User: The target is a diguanylate cyclase from Gammaproteobacteria, possibly just one domain of it: MIVVFFDFAINKQIINAKHYHQPLSIILIDIDYFKLFNDNLGHVKGDMCLKSVATTIQNSLLRSSDTVSRYGGEEFVVLLPNTDNQGARCVAHRIQQNVASLAITHPNSDISQTVTVSQGIATLKANQLPSQLIDVADSYLYKAKELGRNQYYGT

The starting design is a 69-residue minibinder: DDDDEFSEFLKALMEEAVERLVKAYKEGKITKEEYREALKLYADFYMEAFKKYGNPDYLEYVIEFFKKQ

Predicted structure:
């Protein structure tokens, strides 16, 4: 079960980060205008899009310790151990470029002819619990959407 | 003391992790079997974490905490 695996993984990585004094970052990722994609192209194409985006995010992760999990219907979470905010921004940028390279047609997107993602980056601060870290990433994901989508945001 | 402070952090992590797991089960996002397997995994994990990184005085609390679940 995806939710259980991510919850366990983030707990493990927060413990390691605090004990070894290492940075930890997460990225929440949402497919822009995905409800419109499904409404117009159907759920079969929507599921194919989700699979393609998930595979692309996975292939954008260069370390074996970095993971991507499905976080909801159209959301993904990337867990980046030993990664500070600058490093997480580099990963987010690579994800953005690689999703754009998929060139999956999205005729009903207001911002692009192809599928894009918005990303919220959070880097662990001392004594944050998983829910607090995720909430920060979610707030930054919301800001990326407010600023026009197809971008990453977070400090 | 750093061990006590870290152990309080581990305790908070453990309690939140189980709370989220219980919520997922009550909302029907996981089966009863998945819930029970996850509880065993979490119990083993947190017992080892307190032994390795924390104050072992917390081990009885960890045992009793998971018995209540």
């Amino acid at each position: 079960m995806i939710v259980v695996f991510f919850d366990f993984a983030i707990n493990k990585q927060i413990i390691n980060a605090k004990h070894y004094h290492q940075p930890l970052s997460i990225i929440l990722i949402d497919i822009d205008y995905f409800k419109l994609f499904n409404d117009n192209l159907g759920h079969v194409k929507g599921d194919m899009c989700l699979k393609s985006v998930a595979t692309t995010i996975q292939n954008s992760l260069l370390r074996s310790s970095d993971t991507v999990s499905r976080y909801g219907g159209e959301e993904f979470v990337v867990l980046l151990p030993n990664t500070d905010n600058q490093g997480a921004r580099c990963v987010a940028h690579r994800i953005q470029q690689n999703v754009a390279s998929l060139a999956i047609t999205h005729p009903n997107s207001d911002i692009s002819q192809t599928v894009t993602v918005s990303q919220g980056i959070a880097t662990l601060k001392a004594n944050q619990l998983p829910s607090q870290l995720i909430d920060v990433a979610d707030s930054y994901l919301y800001k990326a959407k407010e600023l026009g989508r197809n971008q990453y945001y977070g400090t | 003391d750093d061990d006590d402070e870290f152990s309080e952090f581990l305790k908070a992590l453990m309690e939140e992790a189980v709370e989220r797991l219980v919520k997922a089960y009550k909302e029907g996002k996981i089966t009863k079997e998945e819930y029970r397997e996850a509880l065993k995994l979490y119990a083993d994990f947190y017992m080892e974490a307190f032994k390795k990184y924390g104050n072992p005085d917390y081990l009885e609390y960890v045992i009793e905490f998971f018995k209540k679940q």

Where do they meet?

Model: The binder's first and second helices lie against a target helix running through Asp7, Phe8, Asn11, Ile15 and His19. The first also reaches the target's Asn127 to Ser131 stretch. All structures and outcomes here are computed, with no binding measurements behind them.

User: Can changing the binder's Phe9 to Asp be regarded as beneficial for engaging the target?

Model: No, it is predicted to be highly detrimental. Phe9, in the first helix, rests against the target's Ile14, Lys18 and Asn127. With Asp, no reliable bound arrangement emerges. A short, charged side chain probably cannot replace the ring's broad nonpolar surface. The starting design remains the running best.

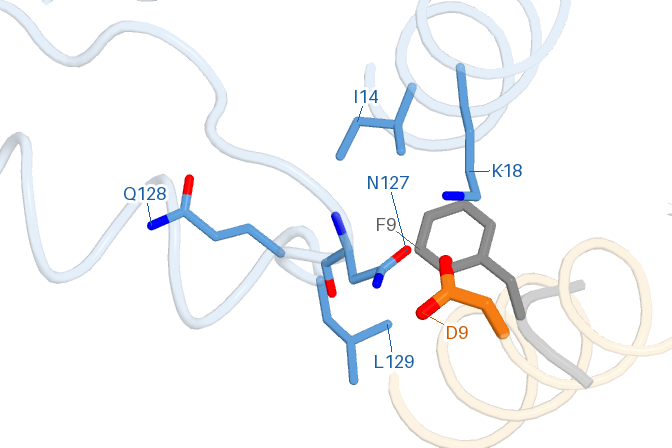
Phe9 to Asp, overlaid on the earlier pose near target Ile14, Lys18 and Asn127, with the old side chain gray, the new one orange and target residues blue. Here and below, any dashes link polar atoms that lie close in one sampled model; a bond that most other predictions lack is treated as absent in the text.

User: How would you classify Glu34 to Gln: enhancing, neutral or detrimental?

Model: Neutral for predicted affinity. In the second helix, Glu34 touches the target's Met1, while the uncharged Gln only grazes it. That contact seems to matter little, and Glu stays.

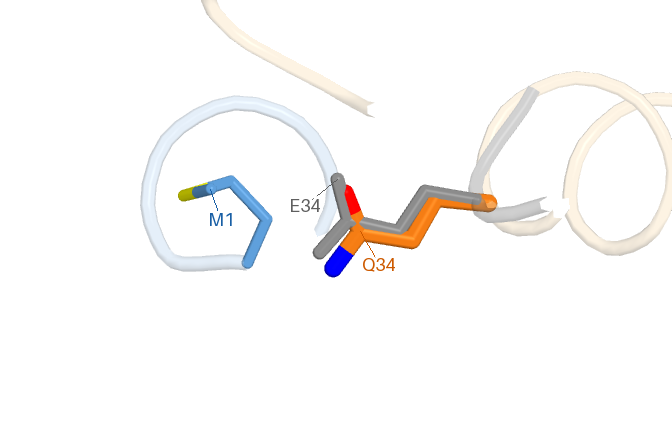
Glu34 to Gln beside target Met1.

User: What does Ile30 to Val do to binding?

Model: Neutral, as modelled. Ile30, in the loop between these helices, meets the target's Met1 and Val4. Valine, a carbon shorter, keeps only a faint touch on Val4, so this edge appears to contribute little. Ile stays.

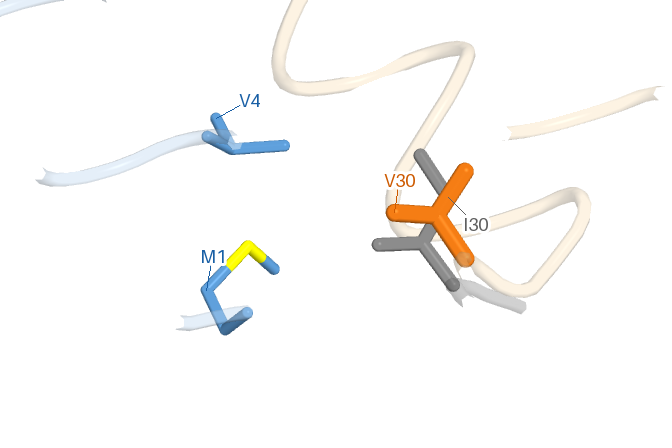
Ile30 to Val near target Met1 and Val4.

User: Tell me plainly whether Lys29 to Val helps or harms.

Model: Neither, by the prediction. This loop position trades a glancing contact with the target's Met1 for an equally faint one with Val3. The nonpolar side chain finds little to cover, and the variant is not kept.

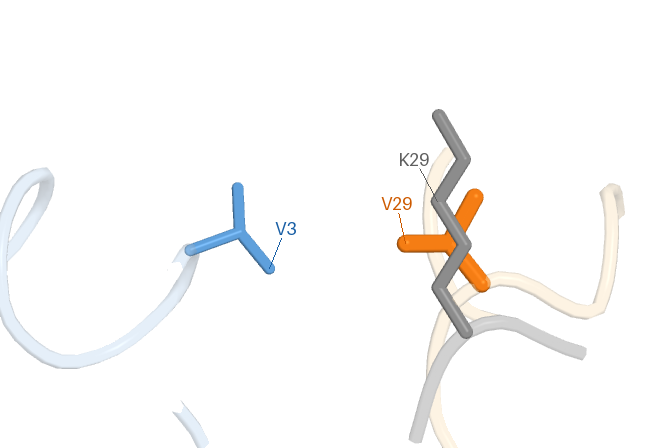
Lys29 to Val near target Val3.

User: Is Tyr53 to His beneficial?

Model: No, it is predicted to be detrimental. Tyr53, in the second helix, lies against the target's Ile15 and His19. Histidine still meets His19 and even hydrogen-bonds to it, but loses Ile15. Covering that hydrophobic residue is probably worth more than the new bond, so Tyr stays.

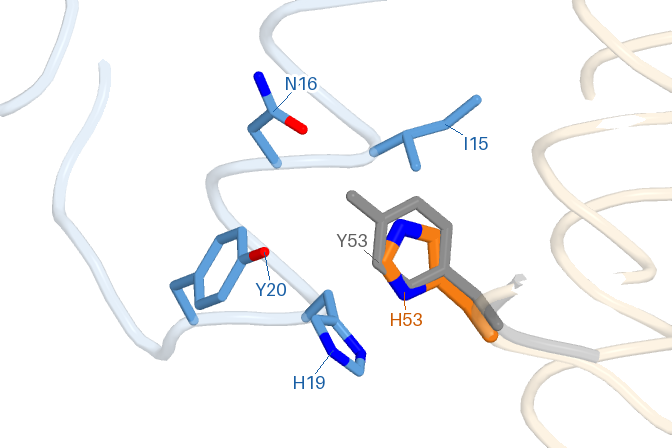
Tyr53 to His among target Ile15, Asn16, His19 and Tyr20.

User: Where does Tyr46 to Phe fall: enhancing, neutral or detrimental?

Model: Enhancing, in the prediction. Tyr46, in the second helix, hydrogen-bonds to the target's Asn11. Phe lacks the hydroxyl and just brushes Asn11 and Ile15, while the binder's Phe45 gains contact with Asn11. Perhaps the bond did not repay the cost of taking a hydroxyl out of water, or the helix settles better without it. This variant becomes the running best.

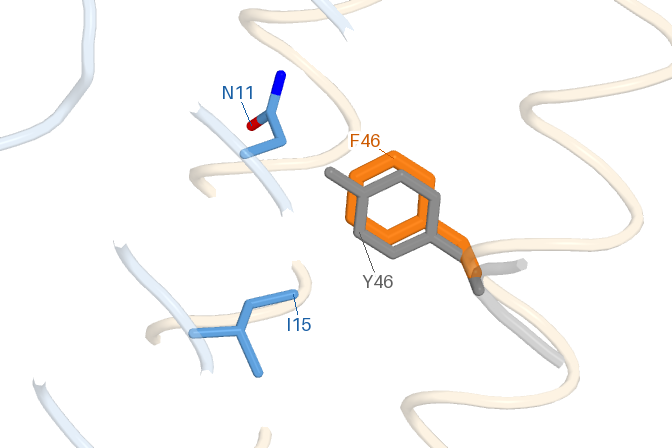
Tyr46 to Phe beside target Asn11 and Ile15.

User: What's the effect of Ala24 to Lys?

Model: Positive, for predicted binding. Ala24, in the first helix, has no lasting contact with the target. Lysine reaches the target's Asp7 and forms a salt bridge, joining the binder's Arg20 there. Elsewhere, binder Leu13 and Phe46 settle against Asn11 and Glu34 against Val3, while Leu13 leaves Ile14. The added charge pairing is the likeliest cause. The running best now carries Phe46 and Lys24.

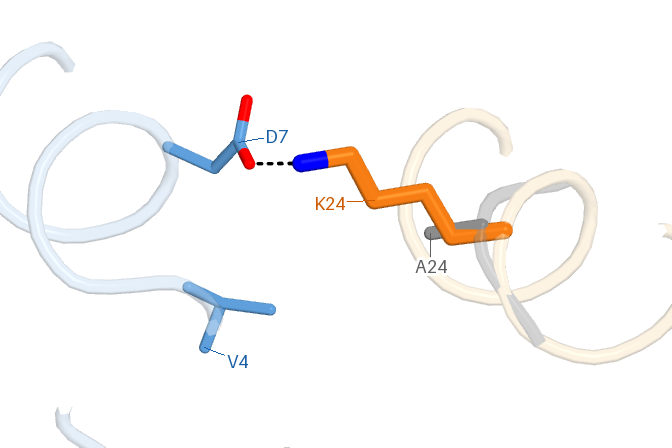
Ala24 to Lys near target Val4 and Asp7.

User: Does Phe45 to Leu help or harm?

Model: Neither, really, as computed. Leucine meets the same target residues from the second helix: Phe8, Asn11, Lys12 and Ile15. The binder's Leu13 regains Ile14, and its Tyr42 touches Asn11 and hydrogen-bonds to the Asp7 backbone, without net benefit. A large hydrophobic side chain seems sufficient here, aromatic or not. Phe stays.

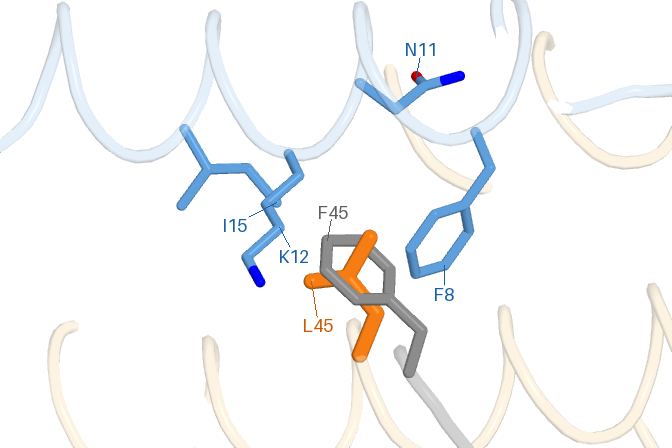
Phe45 to Leu against target Phe8, Asn11, Lys12 and Ile15.

User: Can Phe46 to Leu be considered beneficial?

Model: No, the prediction makes it detrimental. Phe46 rests on the target's Asn11, whereas leucine loses it and only skims Ile15. Binder Leu13 also loses the target's Leu129, and Glu34 loses Val3. Taken with the Tyr result, this suggests the position suits a ring's reach without a polar tip. Phe46 is retained.

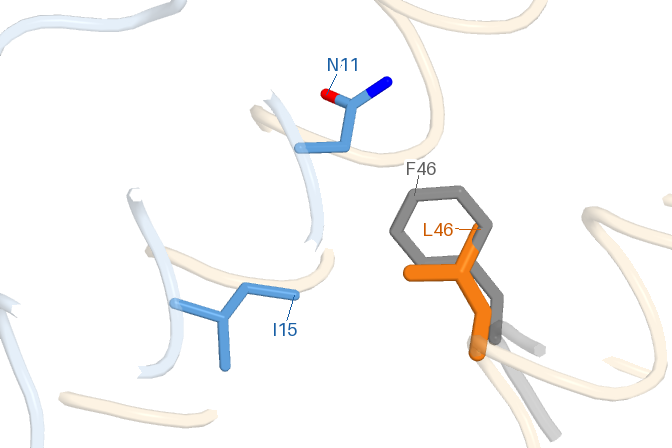
Phe46 to Leu near target Asn11 and Ile15.

User: Classify Leu41 to Met for me.

Model: Neutral for modelled affinity. Both flexible methionine and branched leucine lean on the target's Phe8 from the second helix. The binder's Tyr42 gains a hydrogen bond to the Asp7 backbone, again with no clear payoff. Leu stays.

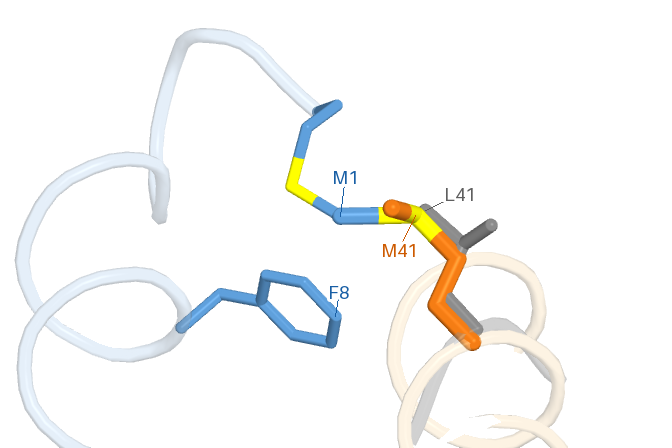
Leu41 to Met near target Met1 and Phe8.

User: What about Glu34 to Gln on the current running best?

Model: Neutral again, in the prediction. Glu34 now touches the target's Val3, and Gln does likewise. A nonpolar neighbor has little use for the charge, which may explain the indifference. Glu stays.

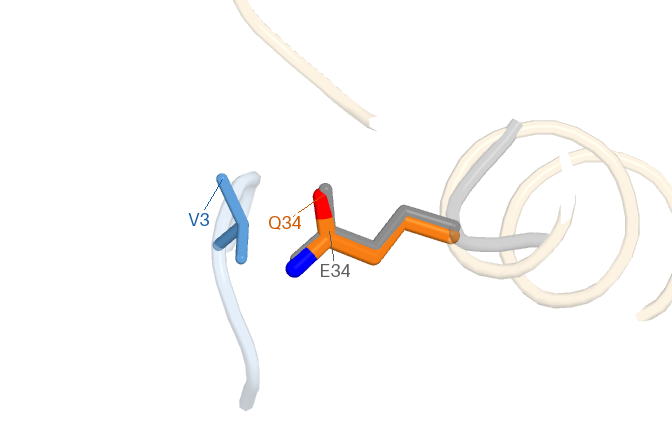
Glu34 to Gln beside target Val3.

User: Plainly, does Ala43 to Tyr help or harm?

Model: Neither is predicted. Although this position is in the second helix, neither residue makes lasting contact with the target. The extra bulk apparently has nothing to engage and is not carried forward.

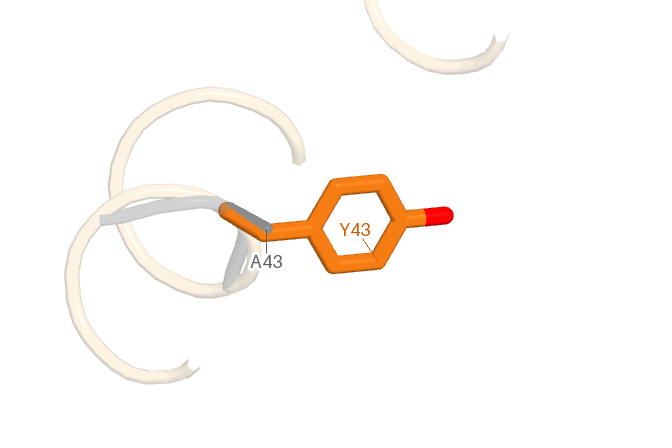
Ala43 to Tyr, with no target residue close enough to draw.

User: Would Ala12 to Glu count as beneficial?

Model: No, it is predicted to be inconsequential. This first-helix position touches the target's Leu129 either way, perhaps because glutamate can offer its carbon stem while its charge stays in water. Binder Glu16 gains the target's Pro130 and Ile30 gains Val4, to no clear advantage. Ala stays.

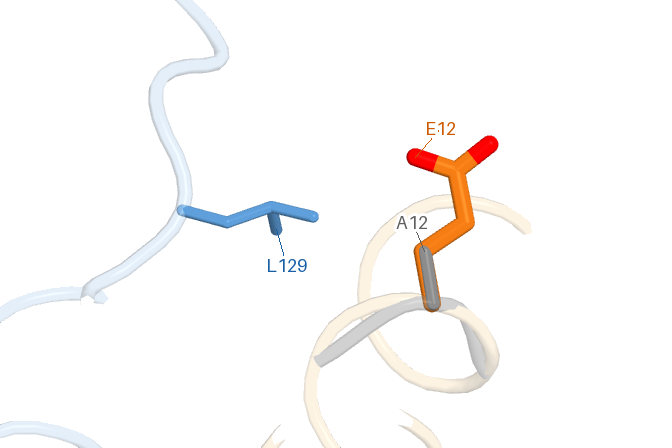
Ala12 to Glu beside target Leu129.

User: Is Leu41 to Lys enhancing, neutral or detrimental?

Model: Neutral, as computed. Lysine keeps the contact with the target's Phe8, and the binder's Glu37 picks up Met1. Leu, Met and Lys all supply a run of nonpolar carbons, which may be all this position needs. Leu stays.

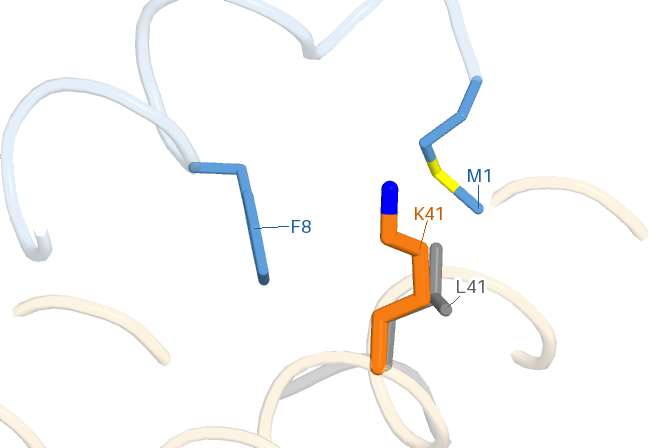
Leu41 to Lys near target Met1 and Phe8.

User: A verdict on the effect of Phe6 to Met?

Model: Neutral, for predicted binding. Early in the first helix, both side chains lie along the target's Lys18 and His19, so the ring itself seems dispensable. Phe stays.

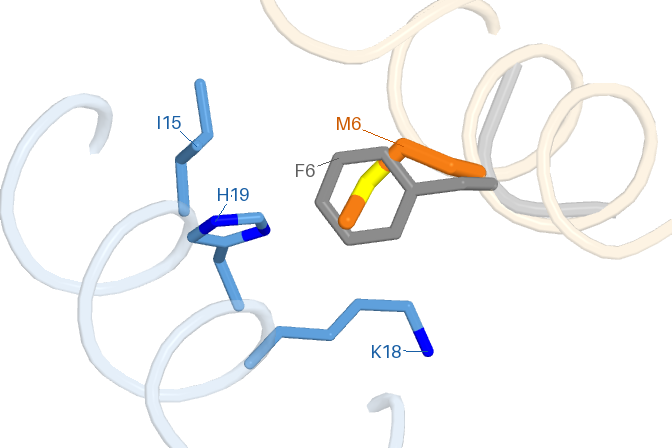
Phe6 to Met near target Ile15, Lys18 and His19.

User: Tell me whether Ala17 to Ile helps or harms.

Model: It harms predicted binding severely. Ala17, in the first helix, just grazes the target's Asn11, and isoleucine presses against it. Binder Tyr42 gains a hydrogen bond to Asn11 and Tyr53 reaches Tyr20, but Phe9 loses the target's Asn127 and Leu129, and Ala12 also loses Leu129. The branched bulk probably levers the helix away from that loop. The replacement is dropped.

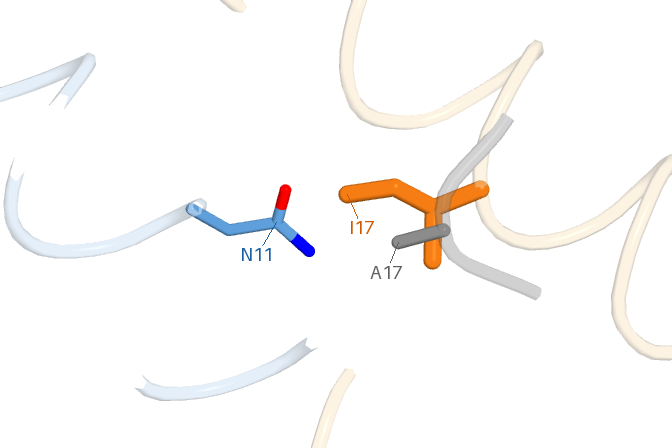
Ala17 to Ile beside target Asn11.

User: Which design comes out best overall?

Model: The one combining Tyr46 to Phe and Ala24 to Lys. It is predicted to bind far better than the start, with a confidently modelled interface: DDDDEFSEFLKALMEEAVERLVKKYKEGKITKEEYREALKLYADFFMEAFKKYGNPDYLEYVIEFFKKQ

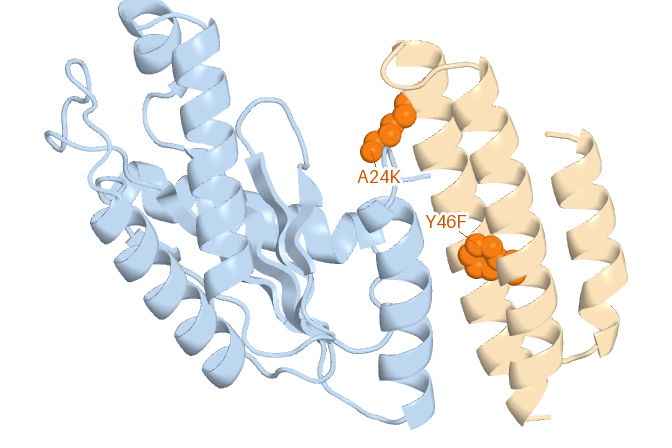
The whole final complex, with the target pale blue, the binder pale orange and the changed side chains, Phe46 and Lys24, as orange spheres.

User: So what does this target want from a binder?

Model: The predictions favor a largely hydrophobic face with positive charge at one end. Binder Phe9 covers the target's Ile14, Lys18 and the loop around Leu129, and Tyr53 spans Ile15 and His19. Position 46 does best with Phe beside Asn11, position 45 accepts Phe or Leu, and Lys24 joins Arg20 in pairing with Asp7. Binder Leu10, Leu13, Tyr42 and Glu16, which hydrogen-bonds to the target's Ser131, also line the interface, though no variant tests them.

Binder positions 6, 12, 29, 30, 34, 41 and 43 tolerate the replacements tried but gain nothing from them. The predictions argue against Asp at 9, bulk like Ile at 17, Leu at 46, and giving up contact with the target's Ile15 for a hydrogen bond at 53.